# Side-chain swaps in a minibinder against a Seleniivibrio nucleotidyltransferase

The starting design is an 86-residue helical minibinder that lays its first two helices against a nucleotidyltransferase family protein from Seleniivibrio, possibly a single domain of it.

Target: MRFGLKEETIKAINSVFASYPQIEKAVIFGSRAKGNYREGSDIDICLFGNIDFVLLQNIEISLDALNLPYTIDLVVYDNIQNDELKEHVERVGVSFNITY

Starting design: SRQLRRRVARTLRREKRQGVFPPDGSENLRQAAARLVELLKEAYGEENFRLFRRFARRESTLYRIARDAGLTEEQARAFVEALRAQ

The two are predicted to dock like this:
Amino acid sequence: MRFGLKEETIKAINSVFASYPQIEKAVIFGSRAKGNYREGSDIDICLFGNIDFVLLQNIEISLDALNLPYTIDLVVYDNIQNDELKEHVERVGVSFNITY
Amino acid sequence: SRQLRRRVARTLRREKRQGVFPPDGSENLRQAAARLVELLKEAYGEENFRLFRRFARRESTLYRIARDAGLTEEQARAFVEALRAQ
Repeated sequence: MRFGLKEETIKAINSVFASYPQIEKAVIFGSRAKGNYREGSDIDICLFGNIDFVLLQNIEISLDALNLPYTIDLVVYDNIQNDELKEHVERVGVSFNITY
Repeated sequence: SRQLRRRVARTLRREKRQGVFPPDGSENLRQAAARLVELLKEAYGEENFRLFRRFARRESTLYRIARDAGLTEEQARAFVEALRAQ
């Protein structure tokens, strides 16, 4: 169990990301990355790659199809204009889809 | 429907969180709202977008969705205006 999530949950989410080659990297941030999460905490994911608006909507639809009991909040690193959010992702972010 | 409402709310929340909305009073606010509405239309397709507009005919419903997503009053009004212009 990582980030307060079962391995099967992590695997299901990563299977969706793997089906989109435009996603170069996925990083978890927020409370689940810091370790101060609650049971119902959101899953905050920052995606890296050439991800336009339409593609991002398709990714979210694919995640919705998993029917997981979590809110998955996606941001795209290159679209972040909020300096505080960008700094947070860089400081506390942990690789979510390590495929080395 | 409820799924479309949830998806729109989620998109607004993400765009706000990323800092993409211009600040209140910005000359570009109306343009940014219009651009976002066009992107939503492309992403959902004409039929689903038409359905969403029908469900959200009341301005109070659209405004509430935007405010719950974290948009300021001015940003929410710009979003509602852009949607109605479609």

Every structure and binding verdict here comes from computation rather than experiment.

Helix 1 of the binder presents a row of arginines to acidic target residues. R6, R7 and R10 form salt bridges with D64, R10 and R14 with E60, R13 with D73, and R17 with D44. The binder's Q18 hydrogen-bonds to the target's backbone. On helix 2, L36, L39, L40 and A43 gather around the target's F53.

Each trial makes several swaps in the binder and is compared with the best design so far.

## Trial 1: R to F at position 7, R to N at 10, R to N at 17

The predicted effect is negative. Binder F7 still lies against the target's I61 but cannot form a salt bridge with D64. N10 keeps only a hydrogen bond to the target's E60, and N17 loses F29 and D44. Removing these charge pairs from helix 1 probably explains the decline, and the starting design stays.

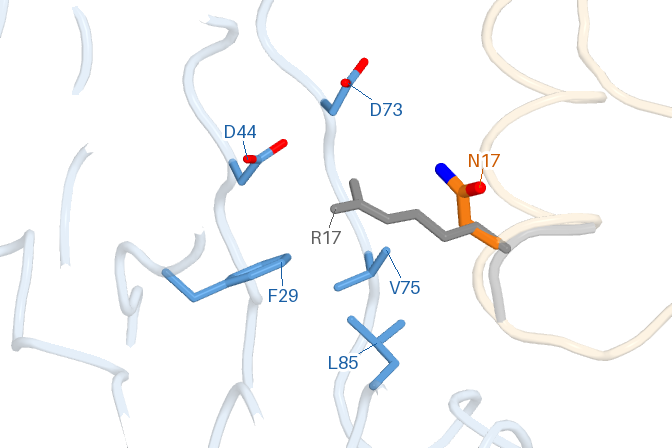
R to N at position 17, with the old side chain gray, the new one orange, and target residues including F29 and D44 blue. In every panel, a dashed line is a polar contact in that particular model; the description keeps to bonds found in a majority of the models.

## Trial 2: R to H at position 14, R to T at 17, Q to V at 18

This variant is predicted to bind far worse, with no reliable placement on the target. Binder R14 normally rests on the target's L56, L74 and V75 while pairing with E60. Histidine is shorter and mostly uncharged, so it probably cannot do both jobs. The shorter residues at 17 and 18 may add to the loss.

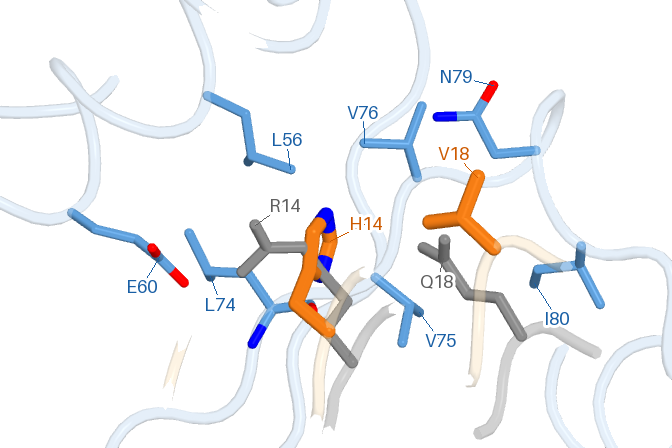
R to H at position 14 and Q to V at 18, overlaid on the earlier pose near target L56, E60 and V75.

## Trial 3: R to K at position 7, Q to Y at 18, V to M at 20

The design underperforms in silico. Binder Y18 preserves the backbone hydrogen bonds to the target's V76, Q81 and N82, but K7 loses D64, and M20, in the loop after helix 1, finds no lasting partner. Binder T11, R14 and L36 also shed contacts, suggesting a shift in how the helices sit.

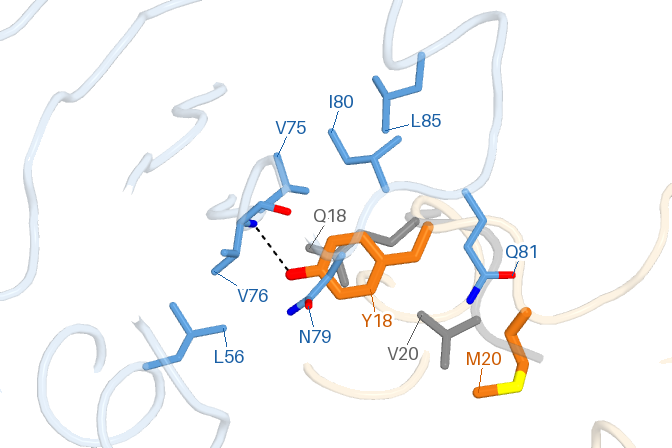
Q to Y at position 18 and V to M at 20, near target V75, N79, I80 and Q81.

## Trial 4: R to E at position 10, R to W at 13, R to Y at 14

These swaps are predicted to be severely damaging, and the model cannot settle on a complex. All three arginines had acidic partners. Aromatic rings cannot replace those salt bridges, and a glutamate at binder position 10 would likely repel the target's E60 and D64.

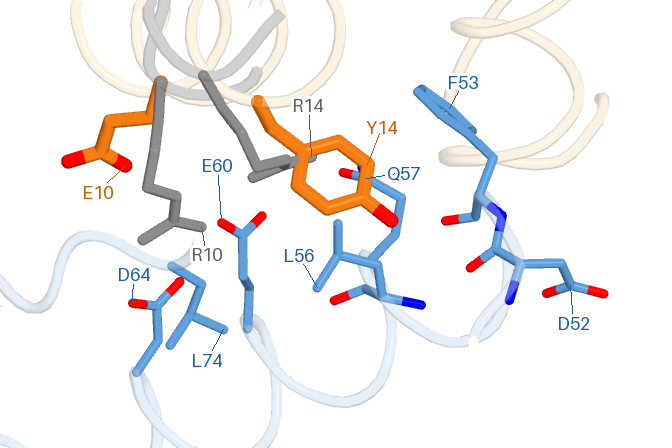
R to Y at position 14 and R to E at 10, overlaid on the earlier pose near target L56, E60 and D64.

## Trial 5: R to Y at position 17, L to F at 40, A to G at 43

A much weaker binder is expected, and its position is uncertain. Binder Y17 lacks the charge to pair with the target's D44. On helix 2, a bulkier residue at 40 could crowd the target's F53, while glycine at 43 removes a packing methyl group and tends to destabilize helices.

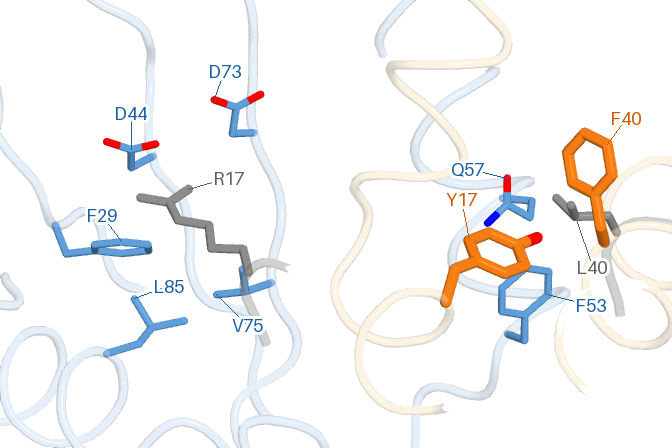
R to Y at position 17 and L to F at 40, overlaid on the earlier pose near target F29, D44 and F53.

## Trial 6: E to R at position 15, R to Q at 17, L to I at 39

The predicted effect is strongly negative, with no dependable binding arrangement. Glutamine at 17 gives up the salt bridge to the target's D44. The other swaps alter binder residues beside the target's F53, which E15 grazes and L39 presses against, so the cause could lie at either site.

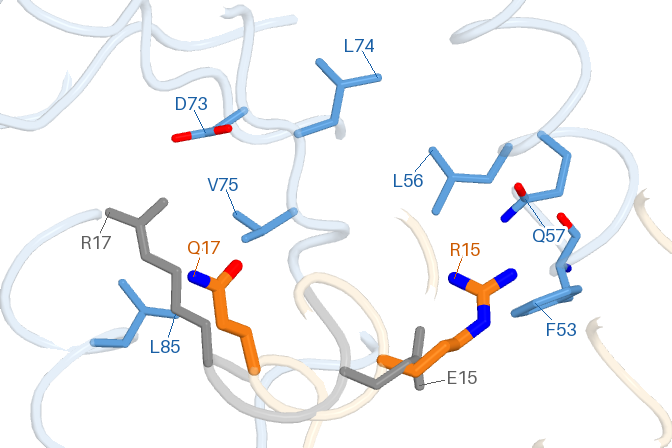
R to Q at position 17 and E to R at 15, overlaid on the earlier pose near target F53, D73 and V75.

## Trial 7: R to L at position 7, R to K at 10, R to F at 14

This combination underperforms badly in silico and yields no trustworthy pose. Lysine keeps a positive charge at binder position 10, but L7 and F14 cannot pair with the target's D64 and E60. Hydrophobic bulk apparently does not make up for the missing arginines in this combination.

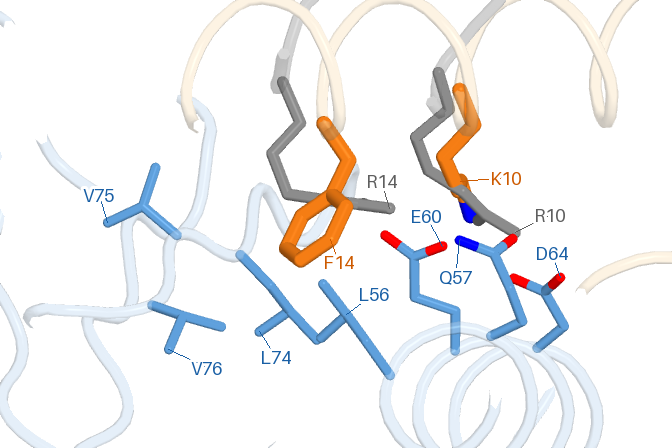
R to F at position 14 and R to K at 10, overlaid on the earlier pose near target E60, D64 and L74.

## Trial 8: T to S at position 11, V to I at 20, Y to F at 44

The set is predicted to be advantageous and becomes the best design so far. Binder S11, like threonine, touches the target's F53 and hydrogen-bonds to Q57. Binder F44, on helix 2, packs against that Q57, which tyrosine only brushed, while I20 stays peripheral.

Binder E15 and Q18 gain contact with the target's F53 and N79 respectively, though L36 loses F53. A closer fit may explain the gain, but no single swap can be credited.

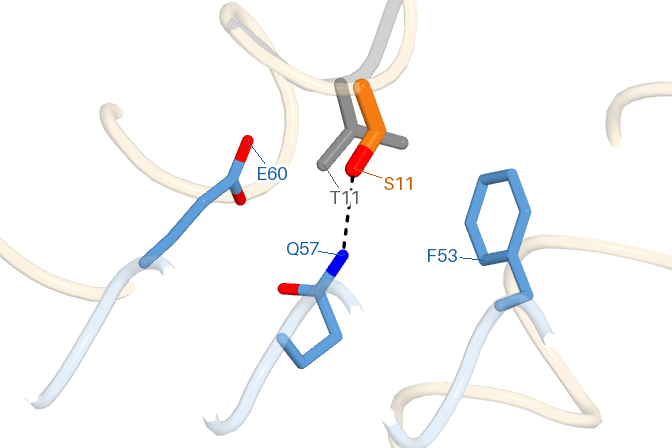
T to S at position 11, with target F53, Q57 and E60.

## Trial 9: R to Y at position 13, R to L at 17, E to V at 42

Predicted binding is much worse, and no convincing complex emerges. The binder's arginines at 13 and 17 pair with D73 and D44 on the target's strands, and neutral replacements would leave both acids without those partners. Binder E42 only skims the target's V54, making its swap a less obvious cause.

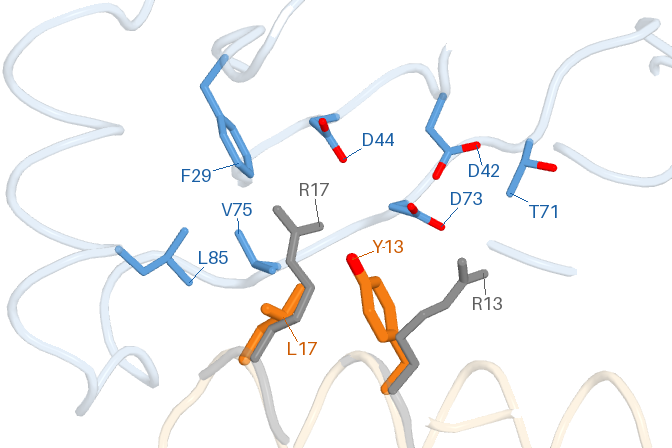
R to L at position 17 and R to Y at 13, overlaid on the earlier pose near target F29, D44 and D73.

## Trial 10: R to M at position 7, I to V at 20, F to Y at 44

The variant is expected to be a weaker binder. Binder R7 has only light contacts by now, as does M7. The restored Y44 adds a hydrogen bond to the target's Q57, and binder L36 regains the target's F53 while S11 loses it. This mixed exchange does not clearly explain the decline.

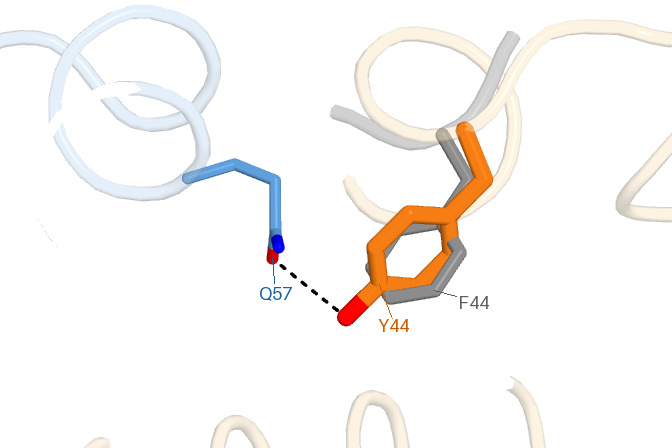
F to Y at position 44, beside target Q57.

## Trial 11: R to A at position 14, Q to Y at 18, G to Q at 19

The swaps are predicted to be very damaging, leaving the binder's placement unresolved. Alanine removes nearly all of the side chain that spans the target's L56, L74, V75 and E60. Since Y18 still allowed a pose in trial 3, suspicion falls more on position 14 or the lost loop glycine.

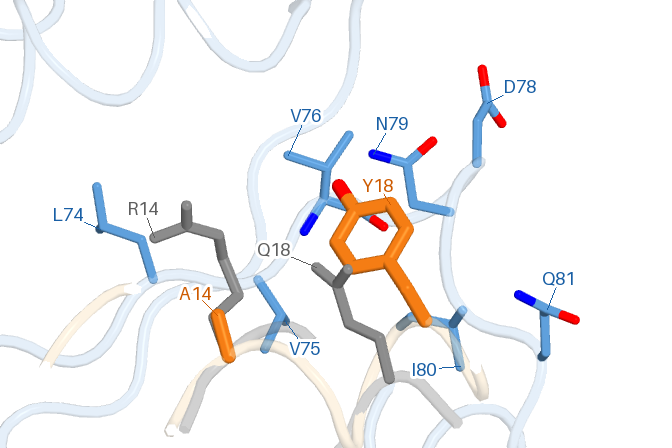
Q to Y at position 18 and R to A at 14, overlaid on the earlier pose near target L74, V75 and I80.

## Trial 12: Q to E at position 18, R to E at 58, V to I at 80

This design outperforms in silico, and all three swaps carry forward. Glutamate has nearly the shape of glutamine, and binder E18 keeps the same packing against the target's V75, N79 and I80, along with the backbone hydrogen bonds. Binder positions 58 (a loop) and 80 (helix 5) lie outside the interface.

Binder R7 gains a hydrogen bond to the target's Q57, L36 returns to F53, and E42 meets V54, while binder E15 and F44 lose packing. Any benefit may therefore be indirect.

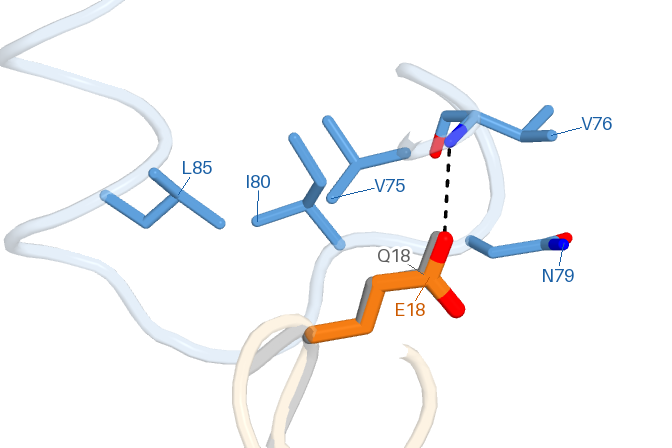
Q to E at position 18, with target V75, V76, N79 and I80.

## Trial 13: S to Y at position 11, R to E at 17, L to M at 39

The predicted effect is sharply negative, with no credible docking position. Binder E17 would face a like charge in the target's D44. Tyrosine may also be too large for position 11, where serine and threonine fit beside the target's F53 and Q57, and M39 alters another F53 contact.

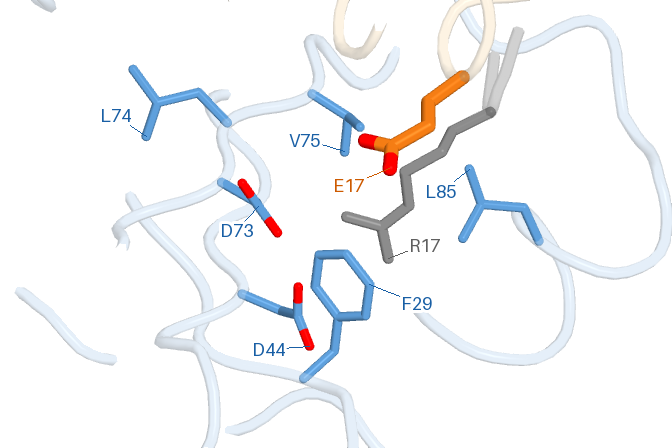
R to E at position 17, overlaid on the earlier pose near target F29, D44 and D73.

## Trial 14: R to V at position 10, I to V at 20, L to I at 40

The design is predicted to bind worse. Binder V10 hardly reaches the target's E60 and loses the salt bridge to D64. Binder R7 takes up D64 but releases Q57. Positions 20 and 40 keep their contacts, so the missing arginine is the likeliest cause.

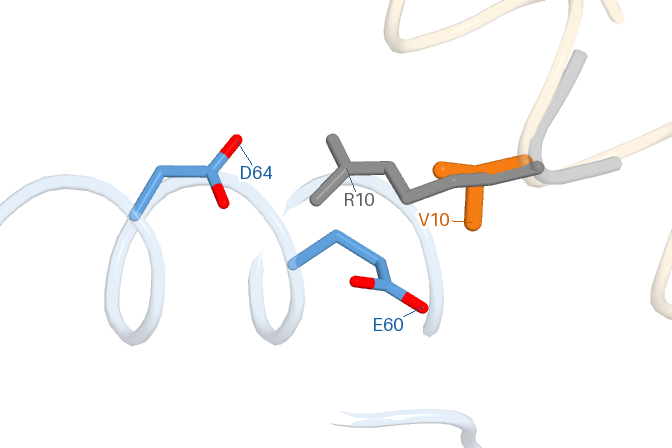
R to V at position 10, with target E60 and D64.

## Trial 15: R to Y at position 10, E to D at 18, I to L at 20

This variant underperforms by a wide margin in silico, and its binding mode is unclear. Binder Y10 cannot form the salt bridge to the target's D64. Aspartate keeps the charge at 18 but is one carbon shorter, which may spoil the fit against the target's V75, N79 and I80.

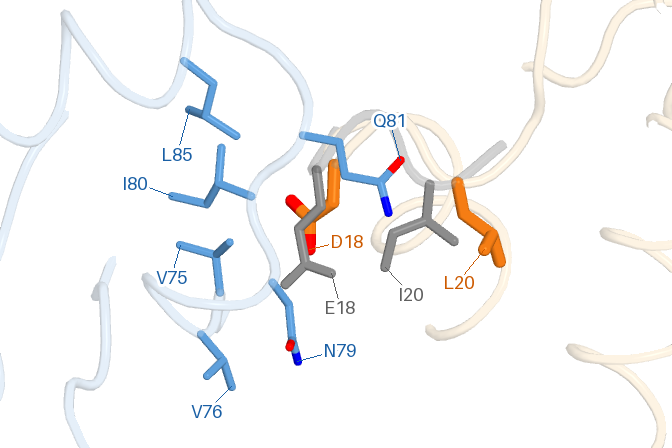
E to D at position 18 and I to L at 20, near target V75, N79 and I80.

## Trial 16: G to R at position 19, I to L at 20, E to D at 42

A far weaker binder is expected. Binder R19 gains packing against the target's Q81, L20 merely grazes N82, and the shorter aspartate at binder position 42 loses V54. These modest changes do not explain so large a drop. One possibility is that the loop needs glycine's backbone freedom.

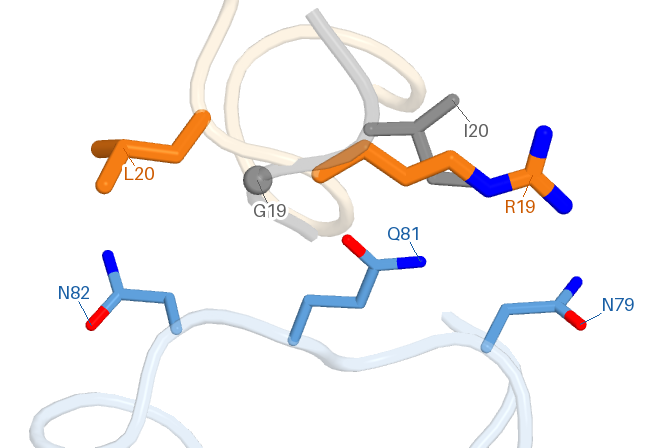
G to R at position 19 and I to L at 20, with target N79, Q81 and N82.

## Trial 17: R to E at position 10, E to R at 18, G to L at 19

The combination is predicted to be highly damaging and gives no reliable complex. Binder E10 again faces the target's acidic E60 and D64. Arginine at 18 and leucine at 19 add bulk where the two backbones meet, possibly disturbing their hydrogen bonds.

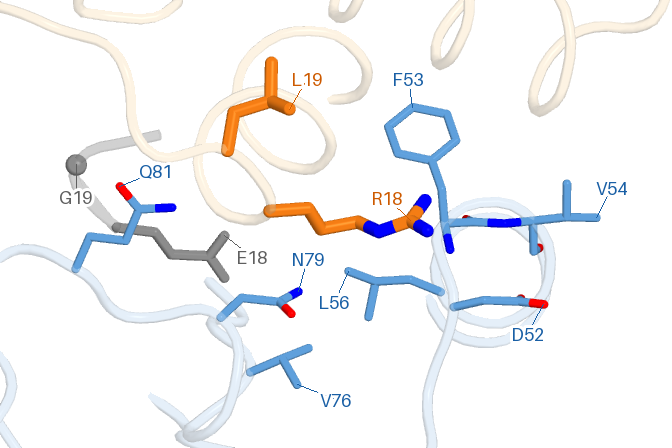
E to R at position 18 and G to L at 19, overlaid on the earlier pose near target V76, N79 and Q81.

## The resulting design

The best design overall comes from trial 12 and is predicted to bind better than the start, with a confidently modelled interface. It carries T to S at position 11, Q to E at 18, V to I at 20, Y to F at 44, R to E at 58 and V to I at 80.

Final design: SRQLRRRVARSLRREKREGIFPPDGSENLRQAAARLVELLKEAFGEENFRLFRRFAREESTLYRIARDAGLTEEQARAFIEALRAQ

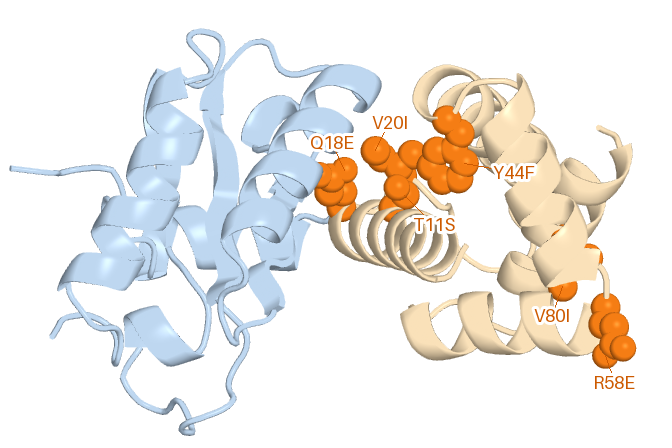
The whole final complex, with the target pale blue, the binder pale orange and side chains that differ from the start as orange spheres.

## What this target wants from a binder

The predictions favor arginines along helix 1: binder R6 and R10 for the target's D64, R13 for D42 and D73, R14 for E60, and R17 for D44. At 14 and 17, the long side chain also packs against hydrophobic target residues. Every variant replacing R14 loses a reliable pose, although these swaps always come with others.

The models also favor a small hydroxyl residue at binder position 11, glutamate or glutamine at 18, and glycine at 19. The target's F53 appears well served by the binder's leucines at 36, 39 and 40 and alanine at 43.

The predictions argue against trading the salt-bridging arginines for neutral residues, placing acids opposite the target's acids, or adding bulk at 11 and 19. Both predicted gains come from mostly conservative swaps that leave the interface arginines in place.